# Mutating a helical minibinder against a DhaL domain-containing protein

The target was a DhaL domain-containing protein from a Chloroflexota bacterium: MDASMTERSPFKELDGNDLKRIFGAGTVWLERNAPFINSLNVFPVPDGDTGTNMLLTMQTAMRQANANHSPNAGEISAAISHGALLGARGNSGVILSQILRGMARGMDKREKIDATLFAEAGQARKN

The starting design was a 75-residue minibinder: MTEEEYNKIMKELEEIISKADAKDKEEARVIIRIFFEGIKEVSDDTPKQIEITIAFMKQIIEGFLEEKKEEEEKQ

Folding the sequences together gives this model.
Amino acid sequence: MDASMTERSPFKELDGNDLKRIFGAGTVWLERNAPFINSLNVFPVPDGDTGTNMLLTMQTAMRQANANHSPNAGEISAAISHGALLGARGNSGVILSQILRGMARGMDKREKIDATLFAEAGQARKN
Amino acid sequence: MTEEEYNKIMKELEEIISKADAKDKEEARVIIRIFFEGIKEVSDDTPKQIEITIAFMKQIIEGFLEEKKEEEEKQ
């Protein structure tokens, strides 16, 4: 992925394998930190399993993504979204799954996405 | 990515988080961190990529806060 051609290409393009790396690394971080996150004071009621719920949500998302061998960004984002919806746990997991669903809708059927489209995809659920 | 660049990114994101209700700040920080750790795998340290990363993370935070507002309005 280190094909950053900023001077020749105004936009860096990401494919489905890049998405797997992005969300996979985030899931690894969450796995390492879930106990700490569970200890945080999260209002309105301290939820002693926030980190665990987010982790389970992302683990199911990554299982779906990794089972899909397509390099197509739209297909992998859809697999991530589908897995997150299937595995969503608690309010924190549901909200995370909603964010991922919006991103997948913004990437629909795209073979590759650039960073600007990635940001806009995160906003697609809004309007 | 240098420690200084990482701290600069996180400082700007914390400014947005500070606008959230107290009850949502820690959850927002966790969500941001998940995406940040992922983006580090594909991003280089050029100023342009860092700017794009910040813009993307701002969109994620705003979406999170809007989901929280919608949940509160249903109650």

All structures and binding outcomes here were predicted computationally, and none was measured experimentally.

The site was mostly helical. Target residues I22, F23, W29, M54, I95, I99 and M103 offered a broad hydrophobic surface, with polar residues such as R21, S92 and Q98 alongside. The binder met it with its second and third helices. Each variant was made from the running best and compared with it.

## E27T

Replacing binder E27 with threonine in helix 2 raised predicted affinity sharply. The glutamate had rested against target M54 and S92, hydrogen bonding to the serine. Threonine gave up S92, kept M54 and reached target I95, L96 and I99. A small side chain with a methyl group probably suited this greasy patch better than a carboxylate, which is costly to strip of water.

The pose shifted too. Binder K23 and D24 gained target I95, and binder I31 traded M54 for L96, while binder F35 and V42 lost target M103 and L14, respectively. E27T was carried forward.

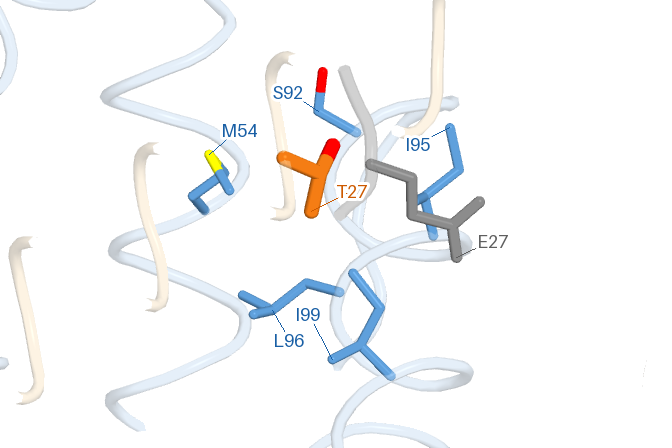
E27T with target M54, S92, I95, L96 and I99, the old binder overlaid on the new pose, with the old side chain gray, the new one orange and target residues blue. In every panel, a dashed line is a polar contact in that particular model; the description keeps to bonds found in a majority of the models.

## F35M

With F35M in helix 2, predicted affinity fell steeply. In the running best, the ring touched target L14, I22 and F23, whereas methionine held only F23. The binder shifted, separating its D24 from target I95 and its F56 from target M103. Methionine is hydrophobic too, but its thin, flexible chain apparently could not replace a broad ring.

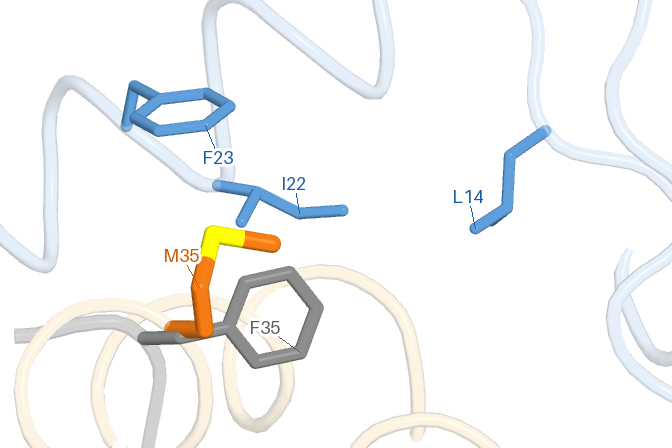
F35M beside target L14, I22 and F23.

## I34V

Shortening binder I34 to valine lowered predicted affinity. Isoleucine had reached from helix 2 to target G26 and W29, but valine found no lasting partner. In the shifted pose, binder I31 also lost target I99, and binder I39 lost target I22. Glycine leaves a hollow on a helix surface, and valine may have been too short to fill it.

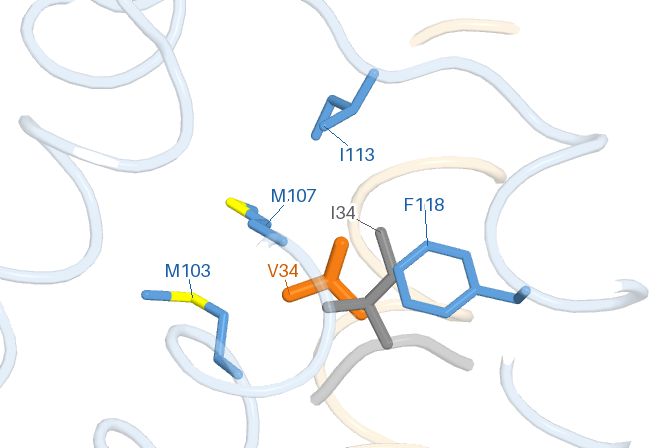
I34V with target M103, M107, I113 and F118, the old binder overlaid on the new pose.

## F64T

Predicted affinity fell when F64 in binder helix 3 became threonine. Both side chains contacted target Q98 and I99, so a change of partners did not explain it. The smaller, more polar threonine may simply have covered less of that surface.

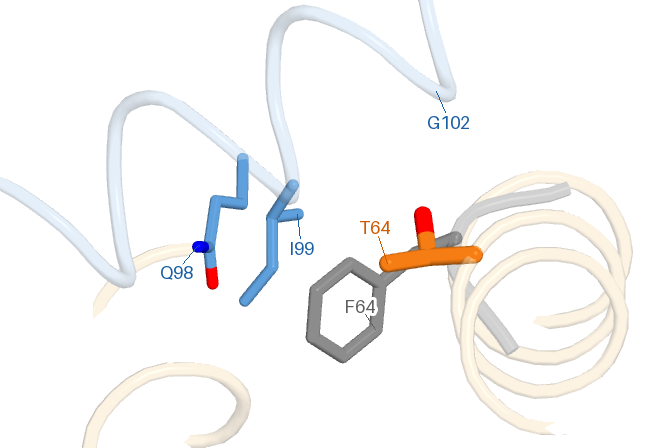
F64T beside target Q98, I99 and G102.

## E37D and A55F

Combining E37D in helix 2 with A55F in helix 3 reduced predicted affinity. The binder docked differently, with residue 37 moving from target W29 to F118. Position 55, previously without a stable partner, now put a ring against target I37, F43 and M54. A new hydrophobic knob can favor another docking arrangement, though the effects of these mutations could not be separated.

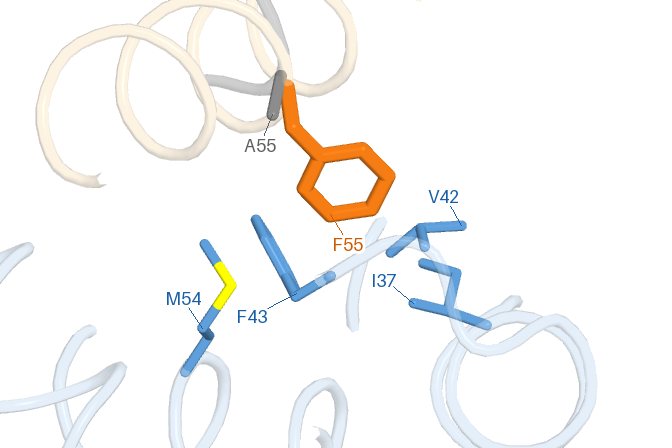
A55F with target I37, V42, F43 and M54, the old binder overlaid on the new pose.

## E37A

E37A on its own caused a large fall in predicted affinity. Binder E37 had lain against target W29, and with alanine the binder could not be placed reliably, leaving no new contacts to interpret. Glutamate's length may have mattered for covering the indole ring, which would also fit the variant carrying the shorter aspartate.

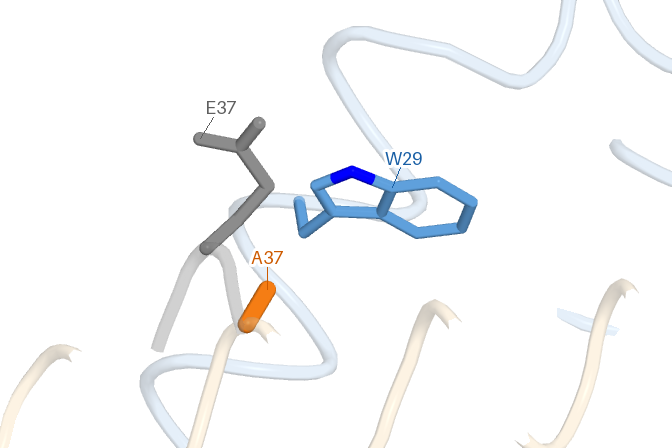
E37A beside target W29.

## E41D and I52P

The pair E41D and I52P sent predicted affinity far down. Binder E41, in helix 2, had touched target A25 and made a backbone hydrogen bond with R21, while I52, in helix 3, only grazed target F11 and L14. The variant had no dependable docking arrangement. Proline can disrupt a helix, and aspartate is shorter and less helix-friendly than glutamate, so either could have contributed.

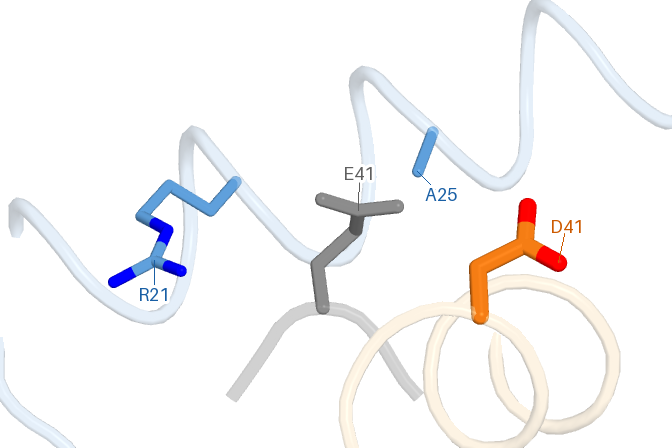
E41D with target R21 and A25, the variant overlaid on the earlier design's pose.

## V30I and I52L

Predicted affinity rose with V30I and I52L together. In helix 2, binder I30 kept valine's partners, target I37 and M54, while in helix 3, L52 had no persistent target contact. Elsewhere, binder E67 gained packing against target R101 and binder E70 formed a salt bridge with target R105, although binder K23 loosened from target I95.

An extra carbon at position 30 plausibly tightened the fit, but neither mutation was tested alone. Both joined E27T in the running best.

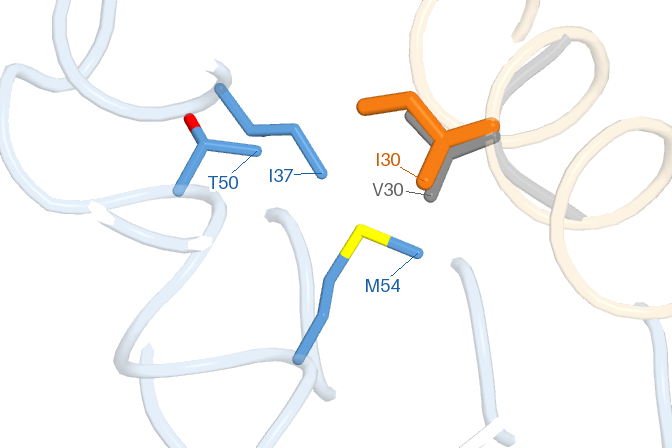
V30I beside target I37, T50 and M54.

## K23E and E67I

Making K23E in helix 2 and E67I in helix 3 lowered predicted affinity. Binder K23 had only brushed target I95, and glutamate there made no consistent contact. Binder E67 had both packed against target R101 and formed a salt bridge with it. Isoleucine cannot pair with a charge, and it ended up on target A25 in a different pose.

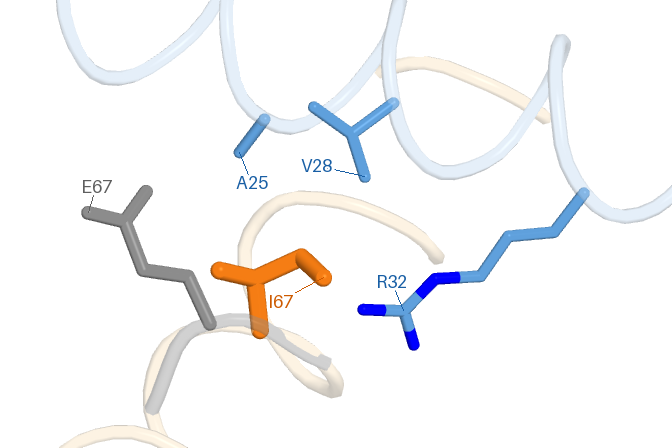
E67I with target A25, V28 and R32, the old binder overlaid on the new pose.

## E67I

With E67I alone, predicted affinity dropped sharply. Again the binder docked differently, and residue 67 exchanged target R101 for A25. This mutation was thus enough to do harm without K23E, suggesting that the salt bridge helped hold helix 3 in position. The contacts did not explain why the double mutant had suffered less.

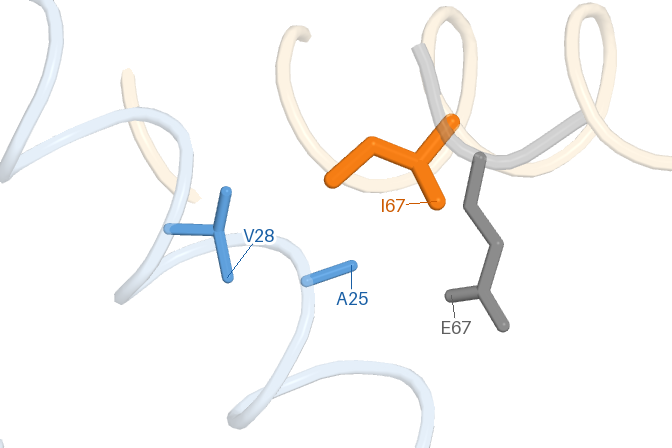
E67I with target A25 and V28, the old binder overlaid on the new pose.

## Q49S

Q49S, early in binder helix 3, brought a steep fall in predicted affinity. Neither side chain had a regular partner on the target. Still, the pose shifted: binder T27 lost target M54, binder F56 lost target M103, and binder E71 lost its salt bridge to target R101. Local contacts offered no explanation, although serine's weaker preference for helices was one possibility.

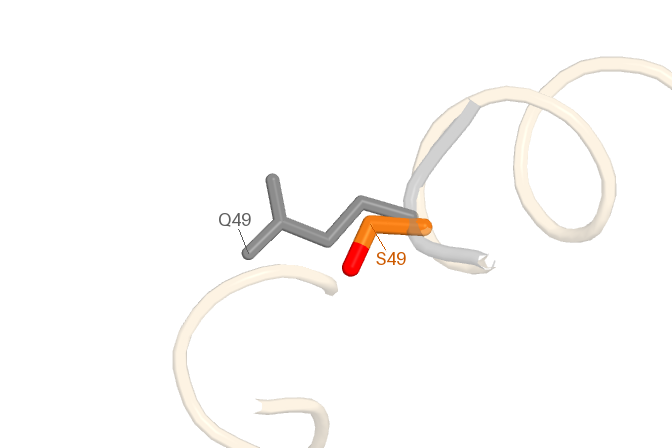
Q49S, the old binder overlaid on the new pose, with no target residue near enough to draw.

## Q59N and E67I

Predicted affinity fell heavily for the helix 3 pair Q59N and E67I. Binder Q59 had no stable contact, and asparagine only skimmed target G122 and Q123. Residue 67 swapped its salt bridge with target R101 for packing on Q98. As the binder shifted, its D24 left target I95 and its T27 left M54 and L96. E67I had done comparable damage alone, so the role of Q59N remained unclear.

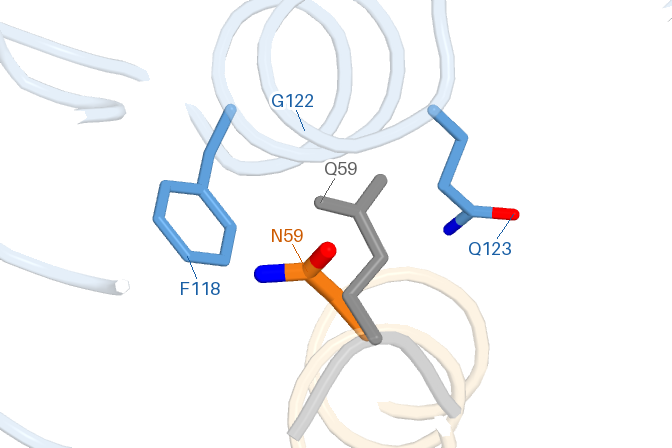
Q59N with target F118, G122 and Q123, the old binder overlaid on the new pose.

## V42W

Enlarging V42 in binder helix 2 to tryptophan cut predicted affinity greatly. Valine had sat against target R21 and I22. Tryptophan touched L14, D18 and I22 and even hydrogen bonded to D18, but at the other end of the helix, binder D24 lost target I95 and binder T27 lost target M54. The bulky ring may have made its own contacts at the expense of the helix's overall fit.

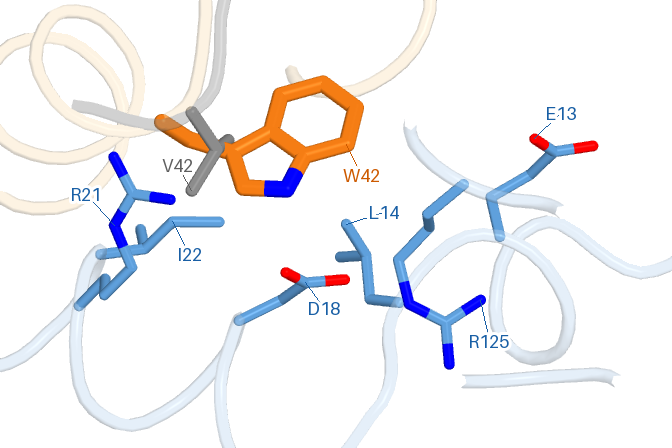
V42W among target E13, L14, D18, R21, I22 and R125.

## K48E and E67I

Together, K48E and E67I in helix 3 produced a large drop in predicted affinity. The binder took a different pose, in which the previously unengaged position 48 met target P44 and residue 67 again left target R101 for A25. Losing the salt bridge could have accounted for this, so little could be concluded about K48E.

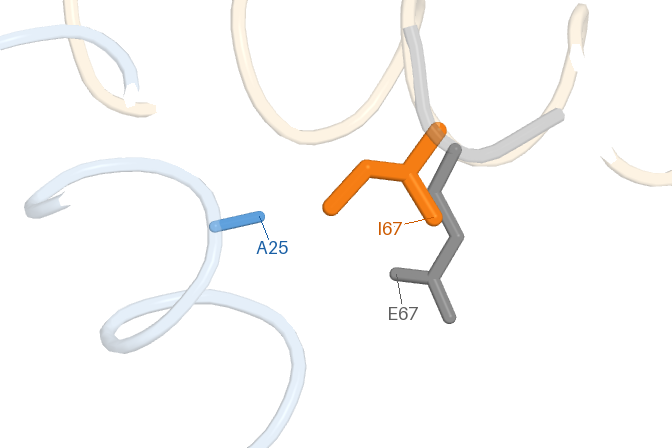
E67I with target A25, the old binder overlaid on the new pose.

## A55T

A55T left predicted affinity essentially unchanged. Neither alanine nor threonine at this helix 3 position engaged the target consistently, which probably explained the tolerance. The mutation was not carried forward.

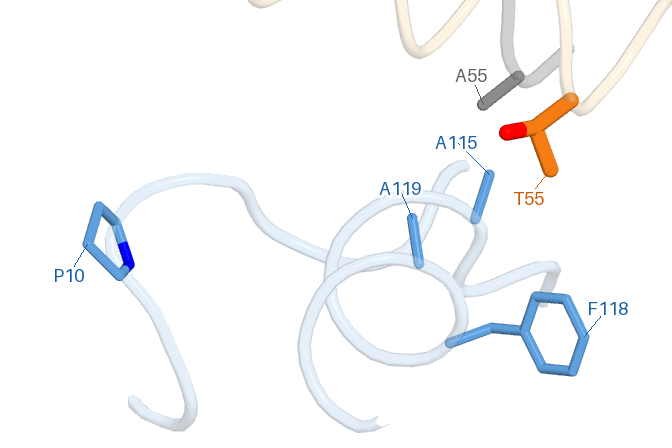
A55T with target P10, A115, F118 and A119.

## I39F and E51K

The variant carrying I39F in helix 2 and E51K in helix 3 fell far in predicted affinity. Binder residue 39 touched target I22 before and after, and residue 51 had no settled contact with either charge. The pose shifted, and binder D24, T27 and F35 lost target I95, L96 and I22, respectively. The new ring may have crowded F35, but an effect of the charge reversal could not be excluded.

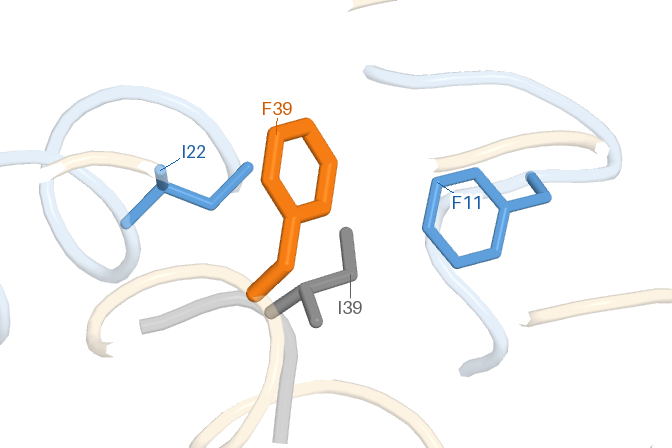
I39F with target F11 and I22, the old binder overlaid on the new pose.

## K23E and A55S

Predicted affinity dropped steeply with K23E and A55S. Binder residue 23 went from a glancing contact with target I95 to a salt bridge with target K12 in a different pose, while residue 55 still lacked a firm partner. Neither mutation was isolated, but a new salt bridge evidently did not guarantee a better interface.

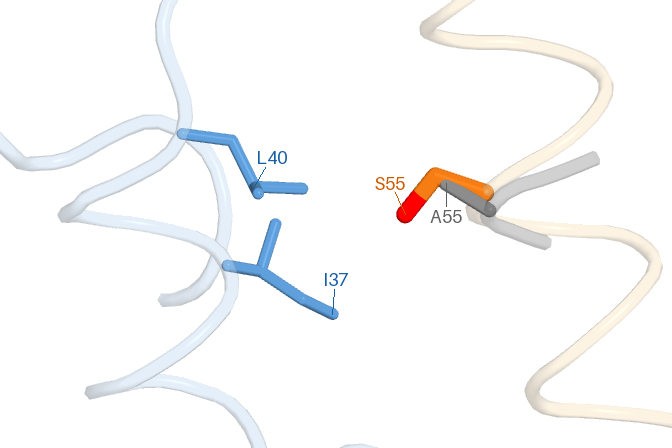
A55S with target I37 and L40, the old binder overlaid on the new pose.

## K23L and I34F

Introducing K23L and I34F in helix 2 lowered predicted affinity. Binder residue 23 moved its faint contact from target I95 to I99. F34 kept isoleucine's partners, target G26, W29 and L30, and added target F23, T27 and M58, while binder F56 gained target I22. However, binder D24 lost target I95, and binder T27 lost both M54 and I95. The larger ring may have pried that end of the helix away, though K23L also lay close to those losses.

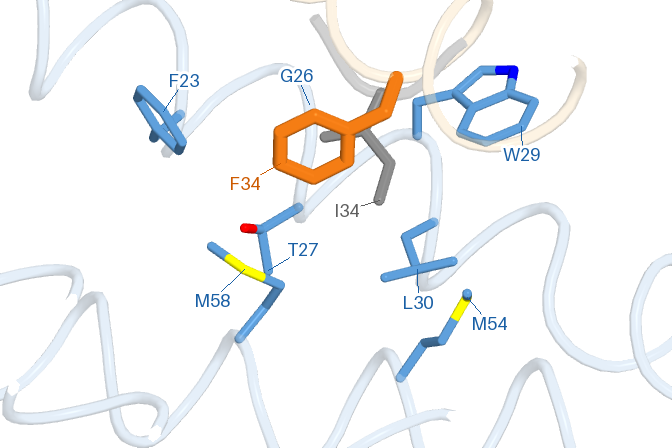
I34F among target F23, G26, T27, W29, L30, M54 and M58.

## A28V and E67W

With A28V in helix 2 and E67W in helix 3, predicted affinity fell. Binder A28 had lightly touched target I99, and valine kept no lasting contact. Tryptophan at 67 gave up the salt bridge to target R101 and lay on R21 and A25 in a different pose. This resembled the E67I variants, although A28V might have contributed.

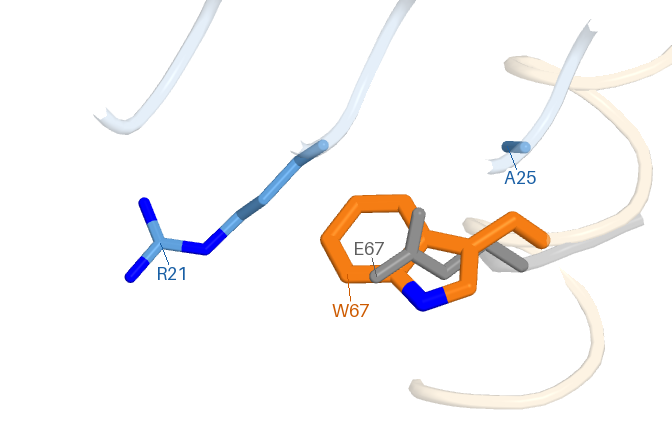
E67W with target R21 and A25, the old binder overlaid on the new pose.

## The final design: E27T, V30I and I52L

The best design overall carried E27T, V30I and I52L, and its predicted affinity was far above that of the start. Its interface was modelled with confidence.

Its sequence was: MTEEEYNKIMKELEEIISKADAKDKETARIIIRIFFEGIKEVSDDTPKQIELTIAFMKQIIEGFLEEKKEEEEKQ

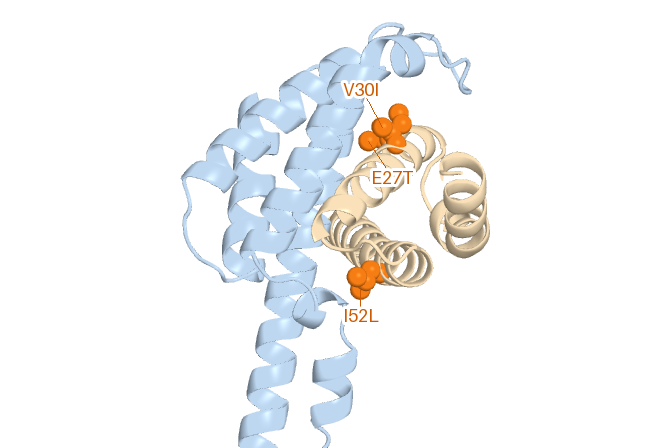
The whole final complex, with the target pale blue, the binder pale orange and the side chains of E27T, V30I and I52L as orange spheres.

## What this target wants from a binder

The predictions favored a closely fitted, mostly hydrophobic face on helix 2. The clearest gain came from a small, uncharged threonine at binder position 27, against target M54, I95 and L96. Isoleucines at 30 and 31 covered target I37, M54, L96 and I99. Isoleucine at 34 suited the surface around target G26 and W29, and phenylalanine at 35 suited target I22 and F23. Further along, the favored design kept glutamate at 37 against target W29, and I39, E41 and a compact V42 around target R21, I22 and A25.

On helix 3, binder F56, I60 and F64 covered the hydrophobic surface around target I99 and M103, while E67, E70 and E71 paired with target R101 and R105. Every variant that replaced E67 with a hydrophobic residue lost predicted affinity.

The predictions disfavored trimming binder positions 34, 37 and 64 or removing the ring at 35. They also went against variants with larger aromatics at 34, 39 or 42, though only V42W was tested alone. Even positions off the interface needed care, since A55T was tolerated but Q49S was not. New contacts did not pay off when they came with a different docking arrangement or loosened the packing around binder T27.